# Fitting a nanobody to cytidine deaminase

This site on cytidine deaminase poses a mixed chemical problem. Aromatic and aliphatic side chains lie among charged groups, exposed strand backbone and a proline-rich loop. A binder must cover the greasy surfaces without taking water away from polar groups that then find no partner.

Target sequence: MEGSGQHPLPAVPPGQPQGDHLQLLLRRSREAKNCAYCPYSQFPVGAALLTAGGEIFSGCNVENACYSLGMCAERAAIQKAISEGHTSFRAMAIASDMGDHFITPCGACRQVMREFGTDWDVYLTKADGTYIVKRLEELLPLSFGPEDLKKV

Starting nanobody sequence: EVQLVESGGGLVQAGGSLRLSCAASGFTSSTGLAGWYRQAPGKQRVVVASILGYVFTSYSNSVKGRFTISRDNAKNTVYLQMNSLKPEDTAVYYCAKSDSEEYSPENLPFDYWGQGTQVTVSS

Folding the sequences together gives this model.
């Protein structure tokens, strides 16, 4: 293994398998966060959504003086994708300024995401760029979805 | 206890196909980093393919278009479909997985390795 730059065991070689596509998704979520309108909470959140076709749609939270009218980043990204005709999703990255915890979607956002399937990936980040990956079914187990409405 | 068990290796003629399987047990996440490495006789172990979640895959240039990495969540199993095999693909193939729940943009370590399965491609 000498001179190749590869760690004997265990090692991740240079040019990581997650390549430009994951890094792009993570970067887009951070860029979206910087566009947030959050004067009331001062808590900006960004989301980047990857469609089955490989397109990325991003969203950020947009707060309202009437707090119940606020829109979360995750739902904004989904609404943009739907408006462009995309309904099949593979992954979402979510970014915030939190340094101590990985940002997680609220329950309402998890239910909106669930509408489009349970078997896609969610990348939950910290401010320093570290992340964890969860399947949507782990974030909302035993969930109610469209298939349940077909049970008469 | 953590275990990785490879299977599906063997002797195959050039142009043939094999499917390697890596059954994982004792891991906390089914979406974590997994990969396949190979080691030809007298050579260093090198990456063949890797996968994070279900979506993000990477392949070495020598196998792109011929090999496909995938995973089956229900079986906690990672696969390597190898098509259009060449004598140069002859090696011991190792499955690797990370037990890390946290990843950084710059470092994705593999923590566990299987014992390997031999693939031999004859001309």
């Amino acid at each position: 293994m000498e001179g190749s730059g590869q760690h004997p065991l265990p090692a991740v070689p240079p040019g990581q398998p997650q390549g430009d596509h994951l890094q792009l998704l993570l970067r887009r979520s951070r860029e979206a966060k910087n566009c947030a309108y959050c004067p009331y909470s001062q808590f900006p959140v960004g989301a980047a959504l990857l469609t089955a076709g490989g397109e990325i749609f991003s969203g950020c939270n947009v707060e309202n003086a009437c707090y119940s009218l606020g829109m979360c980043a995750e739902r904004a990204a989904i609404q943009k994708a739907i408006s462009e005709g995309h309904t099949s999703f593979r992954a979402m990255a979510i970014a915030s300024d939190m340094g101590d915890h990985f940002i997680t979607p609220c329950g309402a956002c998890r239910q909106v995401m669930r509408e489009f399937g349970t078997d896609w990936d969610v990348y939950l980040t910290k401010a320093d760029g570290t992340y964890i990956v969860k399947r949507l079914e782990e974030l909302l187990p035993l969930s109610f979805g469209p298939e349940d409405l077909k049970k008469v | 206890e953590v275990q990785l068990v490879e299977s599906g290796g063997g002797l195959v003629q050039a142009g043939g196909s094999l499917r390697l399987s890596c059954a994982a047990s004792g891991f906390t996440s089914s979406t974590g980093l997994a990969g396949w490495y190979r080691q030809a006789p007298g050579k260093q172990r090198v990456v063949v393919a890797s996968i994070l979640g279900y979506v993000f895959t990477s392949y070495s240039n020598s196998v792109k278009g011929r090999f496909t990495i995938s995973r089956d969540n229900a079986k906690n199993t990672v696969y390597l479909q190898m098509n259009s095999l060449k004598p140069e693909d002859t090696a011991v193939y190792y499955c690797a997985k990370s037990d890390s729940e946290e990843y950084s943009p710059e470092n994705l370590p593999f923590d566990y390795w299987g014992q390997g399965t031999q693939v031999t491609v004859s001309s």

Residues are numbered sequentially along each chain, not by an antibody scheme, and CDR1, CDR2 and CDR3 are the nanobody's binding loops. Every structure and outcome here is a computer prediction, with nothing measured in a laboratory. Each step makes one or two substitutions in the parent, the best binder so far, and is compared with it.

## The CDR3 and CDR2 contacts

Q: Step 1 changes tyrosine 103 to aspartate and proline 105 to asparagine in CDR3. The tyrosine packs against target Tyr131 and shares a backbone hydrogen bond with it, while the proline rests on target Gly129. What happens?

A: Predicted binding is far weaker, and the parent stays. The variant cannot be placed reliably, so its contacts are unknown. Replacing two rings with small polar groups plausibly removes useful packing.

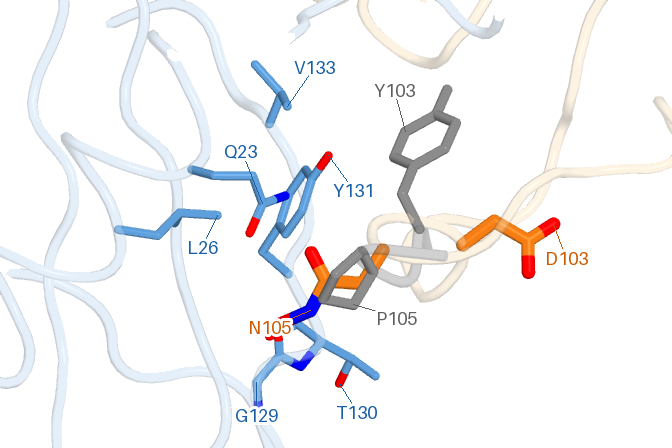
Tyrosine 103 to aspartate and proline 105 to asparagine near target Tyr131 and Gly129, with old side chains gray, new ones orange and target residues blue. In every panel, a dashed line is a polar contact in that particular model; the text counts only contacts that most of the models share.

Q: Step 2 changes serine 50 to glycine and glycine 53 to aspartate in CDR2. The serine lies against target Pro17, and the glycine grazes target Asp121 and Tyr123. How does the pair fare?

A: Predicted binding is much weaker, and both are dropped. No dependable arrangement emerges. A new carboxylate near target Asp121 could be repelled, though losing the serine may also matter.

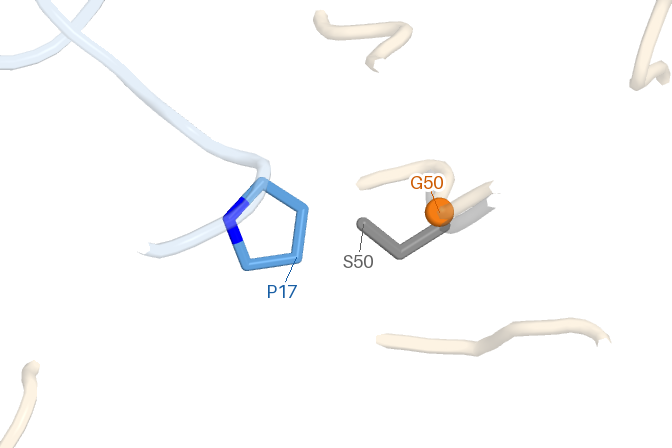
Serine 50 to glycine beside target Pro17, with the variant laid onto the parent's pose.

Q: Step 3 changes phenylalanine 56 to tryptophan in CDR2 and leucine 108 to valine in CDR3. The phenylalanine nestles among target His21, Leu22, Leu50, Ala91 and Tyr123, and the leucine meets target Gln16 and Gln18. What follows?

A: The pair is rejected, with far weaker predicted binding. The binder's placement is uncertain, but tryptophan may be too large for this mostly hydrophobic pocket.

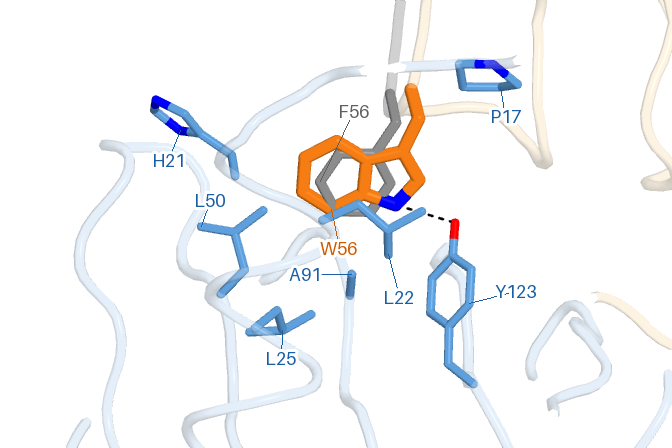
Phenylalanine 56 to tryptophan among target His21, Leu22, Leu50 and Tyr123.

## CDR1 beside the target strand

Q: Step 4 changes threonine 31 to asparagine. The threonine hydrogen-bonds to the backbone of target Val133 and leans on target Arg135. What is the effect?

A: Predicted binding is stronger, and this design becomes the parent. Binder Asn31 keeps the arginine contact but loses the hydrogen bond. Elsewhere, binder Leu52 gains a backbone hydrogen bond to target Tyr123, and binder Val55 meets target Asp121. The benefit may therefore be indirect, through better seating of CDR2.

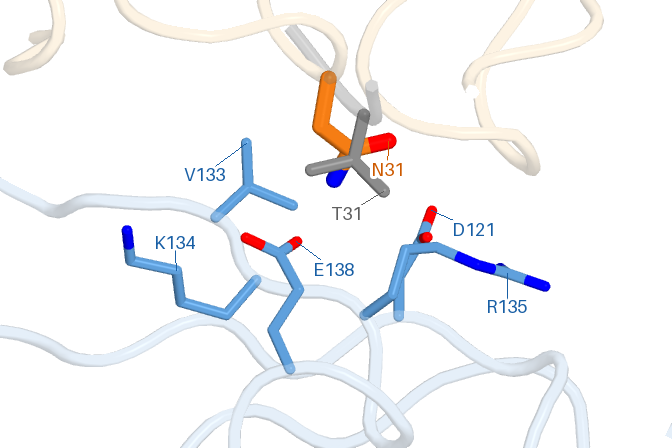
Threonine 31 to asparagine near target Val133, Arg135 and Glu138.

## Between the target's helix and strands

Q: Step 5 changes proline 105 to tryptophan. The proline now touches target Leu26 and Gly129. What does a larger ring do?

A: It makes predicted binding weaker, so proline stays. The tryptophan lies against target Gln23 instead, and that polar neighbour may be poor compensation for the proline's contacts.

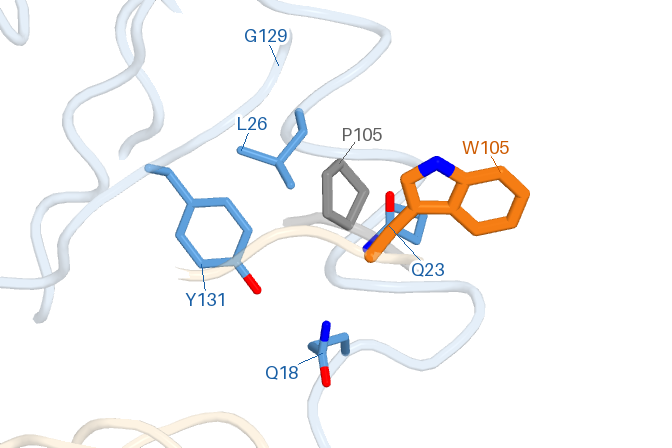
Proline 105 to tryptophan near target Gln23, Leu26 and Gly129.

Q: Step 6 changes glycine 53 to alanine and, in CDR3, serine 104 to arginine. The glycine skims target Asp121, Tyr123 and Val133, and the serine brushes target Tyr131. What results?

A: Predicted binding is weaker, and neither is kept. The alanine presses on target Asp121 and Val133, and the arginine reaches target Thr130. Binder Leu52 loses its backbone hydrogen bond, suggesting that the added methyl may nudge CDR2 out of place.

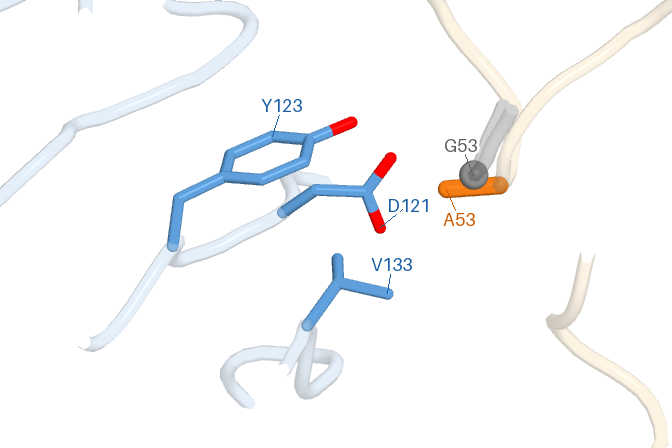
Glycine 53 to alanine beside target Asp121, Tyr123 and Val133.

Q: Step 7 changes leucine 52 to arginine and proline 105 to glutamate. The leucine packs against target Tyr123 and Tyr131, with a backbone hydrogen bond to the former, and the proline touches target Leu26 and Gly129. How do the charges fare?

A: The parent stays, because predicted binding is weaker. The binder shifts, and the arginine keeps the backbone bond, touches target Leu22 and forms a salt bridge with target Asp20. The glutamate meets target Gln23, and binder Asn31 bonds to target Glu138. Lost packing against the tyrosines may outweigh these gains.

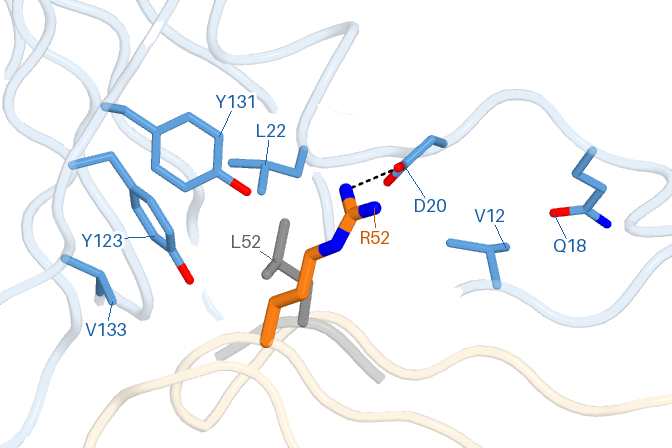
Leucine 52 to arginine near target Asp20, Leu22, Tyr123 and Tyr131.

## Along CDR3

Q: Step 8 changes leucine 108 to valine alone. The leucine now rests on target Pro17. Does shortening it matter?

A: Predicted binding is about the same, and the parent is retained. The valine only grazes target Gln18, but new hydrogen bonds may compensate, joining binder Asn31 to target Glu138 and the binder's Ser104 backbone to target Gln18. This points to tryptophan as the likelier problem in step 3, although the parents differ.

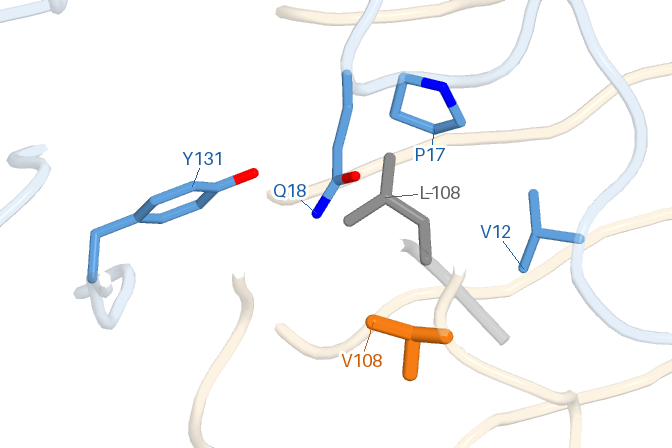
Leucine 108 to valine near target Pro17 and Gln18.

Q: Step 9 changes glutamate 102 to isoleucine and proline 105 to glutamate. The old glutamate lies against the target's Phe102, and the proline against its Leu26 and Gly129. What happens?

A: Predicted binding is stronger, and both substitutions join Asn31 in the new parent. With the binder repositioned, the isoleucine contacts target Phe102 and Thr130, and the new glutamate meets target Gln23. Binder Asn31 bonds to target Glu138 and binder Leu52 reaches target Pro17, while framework Trp113 leaves target Leu9. A hydrocarbon probably suits the phenyl ring better than a carboxylate, but this step cannot divide the credit.

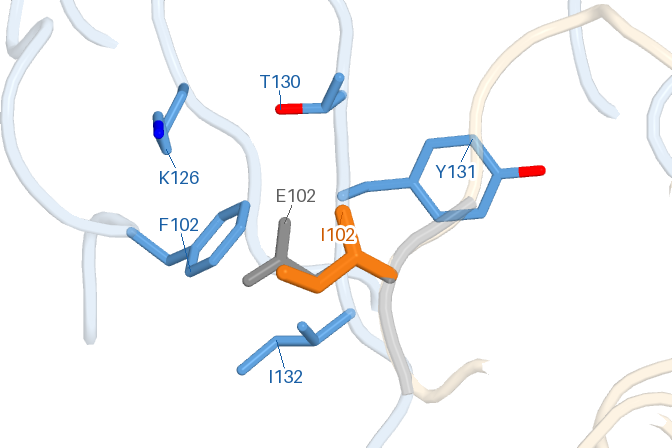
Glutamate 102 to isoleucine beside target Phe102 and Thr130.

Q: Step 10 changes isoleucine 102 to glutamate and aspartate 111 to lysine. The isoleucine touches target Phe102 and Thr130, whereas the aspartate has no lasting target contact. What is the result?

A: Weaker predicted binding leaves the parent in place. The glutamate keeps only target Phe102, and the lysine finds no steady partner. This fits a preference for isoleucine, though the charge reversal could contribute.

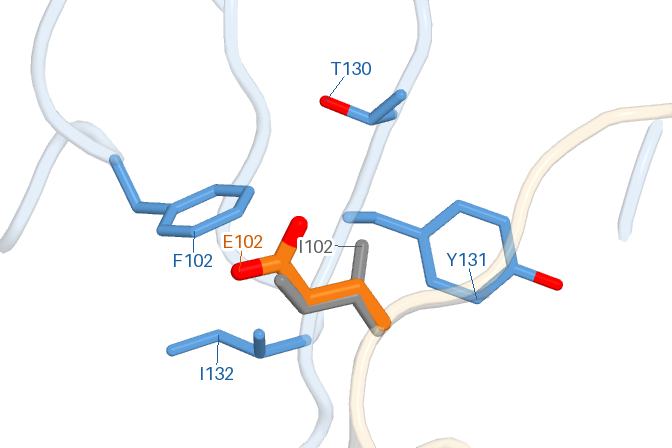
Isoleucine 102 to glutamate near target Phe102, Thr130 and Ile132.

Q: Step 11 changes tyrosine 103 to arginine. The tyrosine holds target Tyr131 through packing and a backbone-to-backbone hydrogen bond. How does arginine compare?

A: Predicted binding is far weaker, so tyrosine stays. Both contacts survive in a shifted arrangement, and others appear, including a salt bridge from binder Glu101 to target Lys134. The contacts do not explain the loss, though the aromatic ring itself may matter.

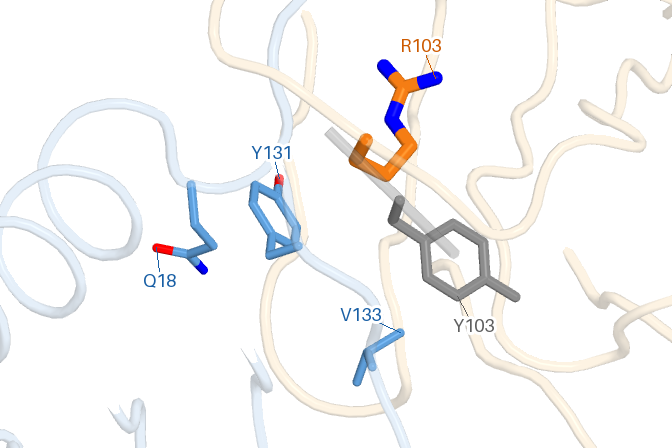
Tyrosine 103 to arginine beside target Tyr131 and Val133.

## CDR2 and the target's strand surface

Q: Step 12 changes tyrosine 54 to asparagine and tyrosine 59 to aspartate. The first tyrosine bonds through its backbone to target Asp121 and leans on target Arg135, while the second just reaches target Pro14. What follows?

A: Predicted binding is essentially unchanged, and the parent stays. The asparagine keeps the backbone bond and hydrogen-bonds to target Arg135, as does binder Asn73. The aspartate has no steady contact. Polar bonds seem able to replace ring packing against this arginine.

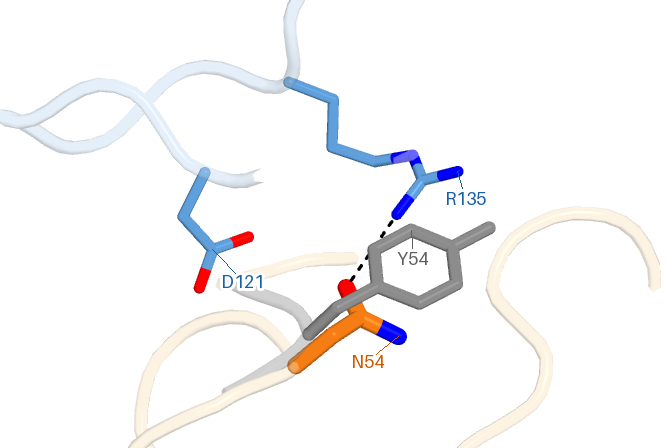
Tyrosine 54 to asparagine beside target Asp121 and Arg135.

Q: Step 13 changes leucine 52 to phenylalanine and tyrosine 103 to tryptophan. Both old residues pack against target Tyr131, with the tyrosine also bonding to its backbone and the leucine touching target Pro17. What does extra bulk do?

A: Predicted binding becomes weaker, and both are discarded. The tryptophan preserves the tyrosine's contacts, while the phenylalanine trades target Pro17 for Leu22 and Tyr123. Either larger side chain may fit less well around their shared neighbour.

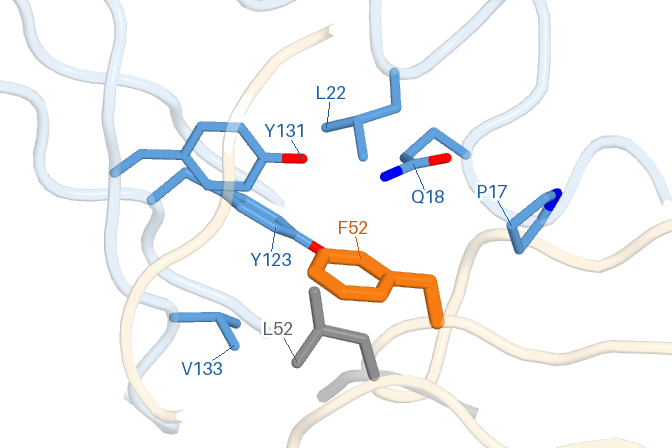
Leucine 52 to phenylalanine among target Pro17, Leu22, Tyr123 and Tyr131.

Q: Step 14 changes leucine 52 to aspartate, where the leucine touches target Pro17 and Tyr131. How does an acid fare?

A: Predicted binding is much weaker, and leucine remains. The binder moves, and the aspartate touches target Leu22 and hydrogen-bonds to target Tyr123 and Tyr131. Binder Glu105 also pairs with target Arg30. These bonds probably cannot repay the cost of stripping water from a charge in greasy surroundings.

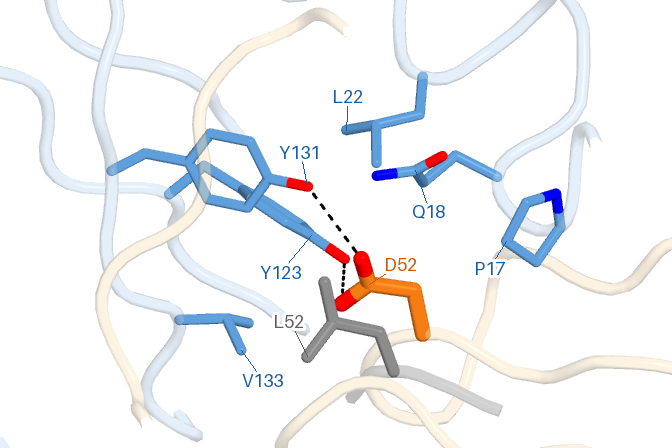
Leucine 52 to aspartate near target Leu22, Tyr123 and Tyr131.

Q: Step 15 changes isoleucine 51 to leucine and leucine 52 to tryptophan. The isoleucine brushes target Pro17, and the old leucine sits against target Pro17 and Tyr131. What happens?

A: The pair gives far weaker predicted binding and is dropped. Binder Leu51 has no steady partner, and the tryptophan lies on target Gly19 and Leu22, with a backbone bond to target Tyr123. The binder shifts and its Leu33 leaves target Pro17, suggesting that the indole is too bulky for the original fit.

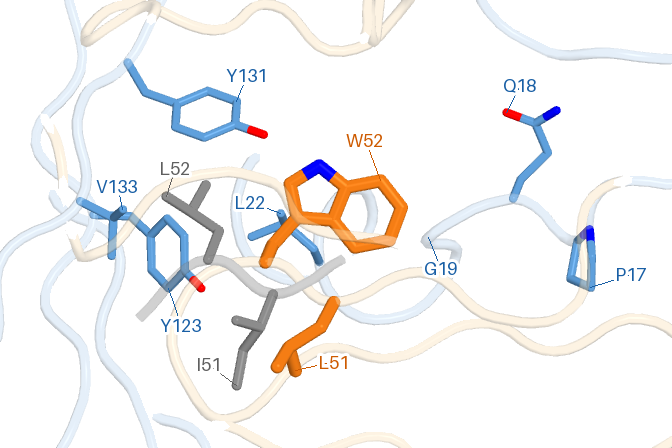
Isoleucine 51 to leucine and leucine 52 to tryptophan near target Pro17, Gly19 and Leu22.

## The flanking loops and charged edge

Q: Step 16 changes isoleucine 102 to methionine, where the isoleucine contacts target Phe102 and Thr130. How do these hydrophobic residues compare?

A: Predicted binding is weaker with methionine, so isoleucine stays. Both touch the same residues, which leaves the difference unexplained. Perhaps the stiffer, branched side chain loses less freedom on binding.

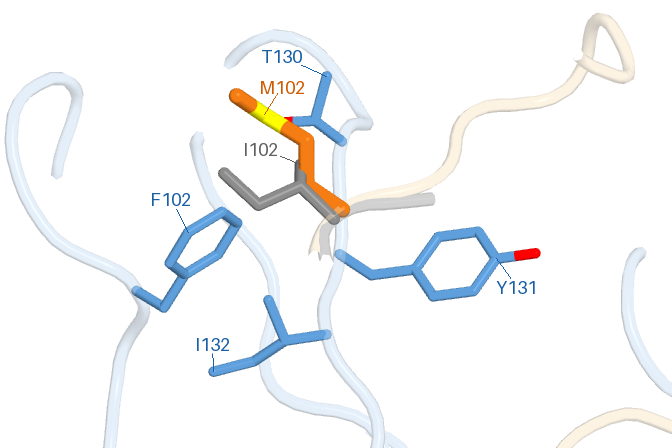
Isoleucine 102 to methionine beside target Phe102 and Thr130.

Q: Step 17 changes tyrosine 59 to tryptophan in CDR2. The tyrosine makes only glancing contact with target Pro14. What is the effect?

A: Predicted binding is weaker, and the parent stands. The tryptophan merely skims target Pro17. As the binder shifts, its Trp113 regains target Leu9, but its Leu33 and Leu52 leave target Pro17 and its Asn31 loses target Glu138. Bulk at the rim apparently disturbs contacts elsewhere.

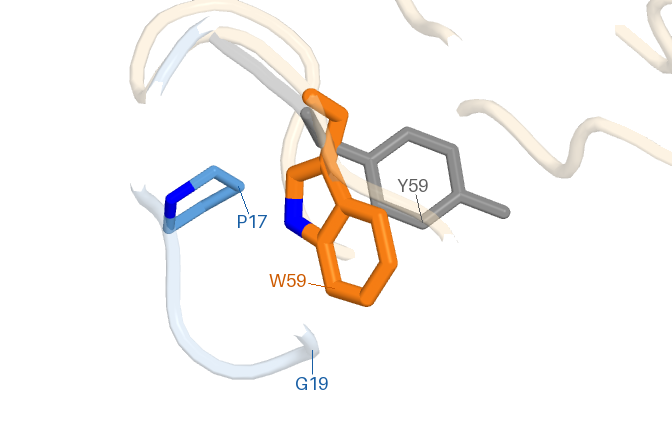
Tyrosine 59 to tryptophan near target Pro17 and Gly19, with the parent laid onto the new pose.

Q: Step 18 changes glycine 53 to arginine and valine 55 to methionine. The glycine grazes target Asp121, Tyr123 and Val133, while the valine touches target Arg90 and bonds through its backbone to target Asp121. What results?

A: Predicted binding is far weaker, and neither is kept. The arginine forms a salt bridge with target Asp121 and touches target Val133, while the methionine keeps only target Arg90. The binder shifts, gaining contacts through its Glu105 but losing others with target Pro17 and Glu138. Crowding at position 53 would fit steps 2 and 6, although the methionine may share the blame.

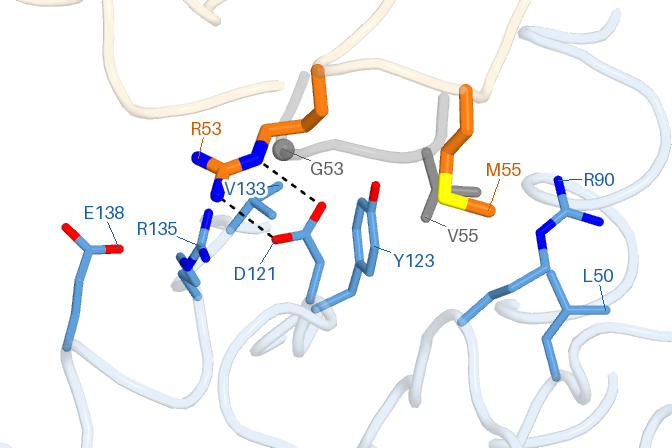
Glycine 53 to arginine and valine 55 to methionine near target Arg90, Asp121 and Val133.

## The whole interface

The best design comes from step 9 and carries threonine 31 to asparagine, glutamate 102 to isoleucine and proline 105 to glutamate. Its predicted binding is far stronger than the starting nanobody's, and its interface is modelled with confidence.

Final sequence: EVQLVESGGGLVQAGGSLRLSCAASGFTSSNGLAGWYRQAPGKQRVVVASILGYVFTSYSNSVKGRFTISRDNAKNTVYLQMNSLKPEDTAVYYCAKSDSEIYSEENLPFDYWGQGTQVTVSS

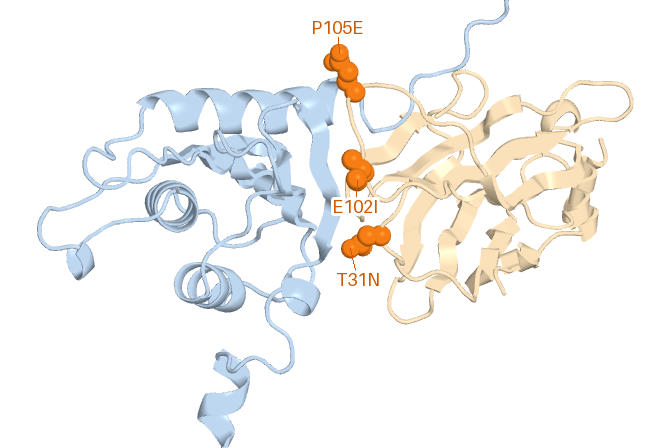
The final complex, with the target pale blue, the binder pale orange and side chains that differ from the start as orange spheres.

The predictions favor a closely sized hydrophobic core: binder Leu52 against target Pro17 and Tyr131, binder Phe56 among target His21, Leu22, Leu25 and Tyr123, and binder Tyr103 paired with target Tyr131. Beside target Phe102, they prefer branched isoleucine to methionine and probably to glutamate.

Around this core they favor polar contacts, with binder Asn31 bonding to target Glu138 and the backbone of binder positions 54 and 55 to target Asp121. Binder Glu105 is accommodated beside target Gln23, though its own contribution is never isolated. Binder positions 54 and 108 tolerate smaller side chains.

On the binder, the predictions argue against charge or large rings at 52, charge at 103, and tryptophan at 59, 105 and probably 56. Glycine appears safest at 53, although every replacement there comes with a second substitution. An added salt bridge or hydrogen bond is no assurance of stronger predicted binding when the core's fit is disturbed.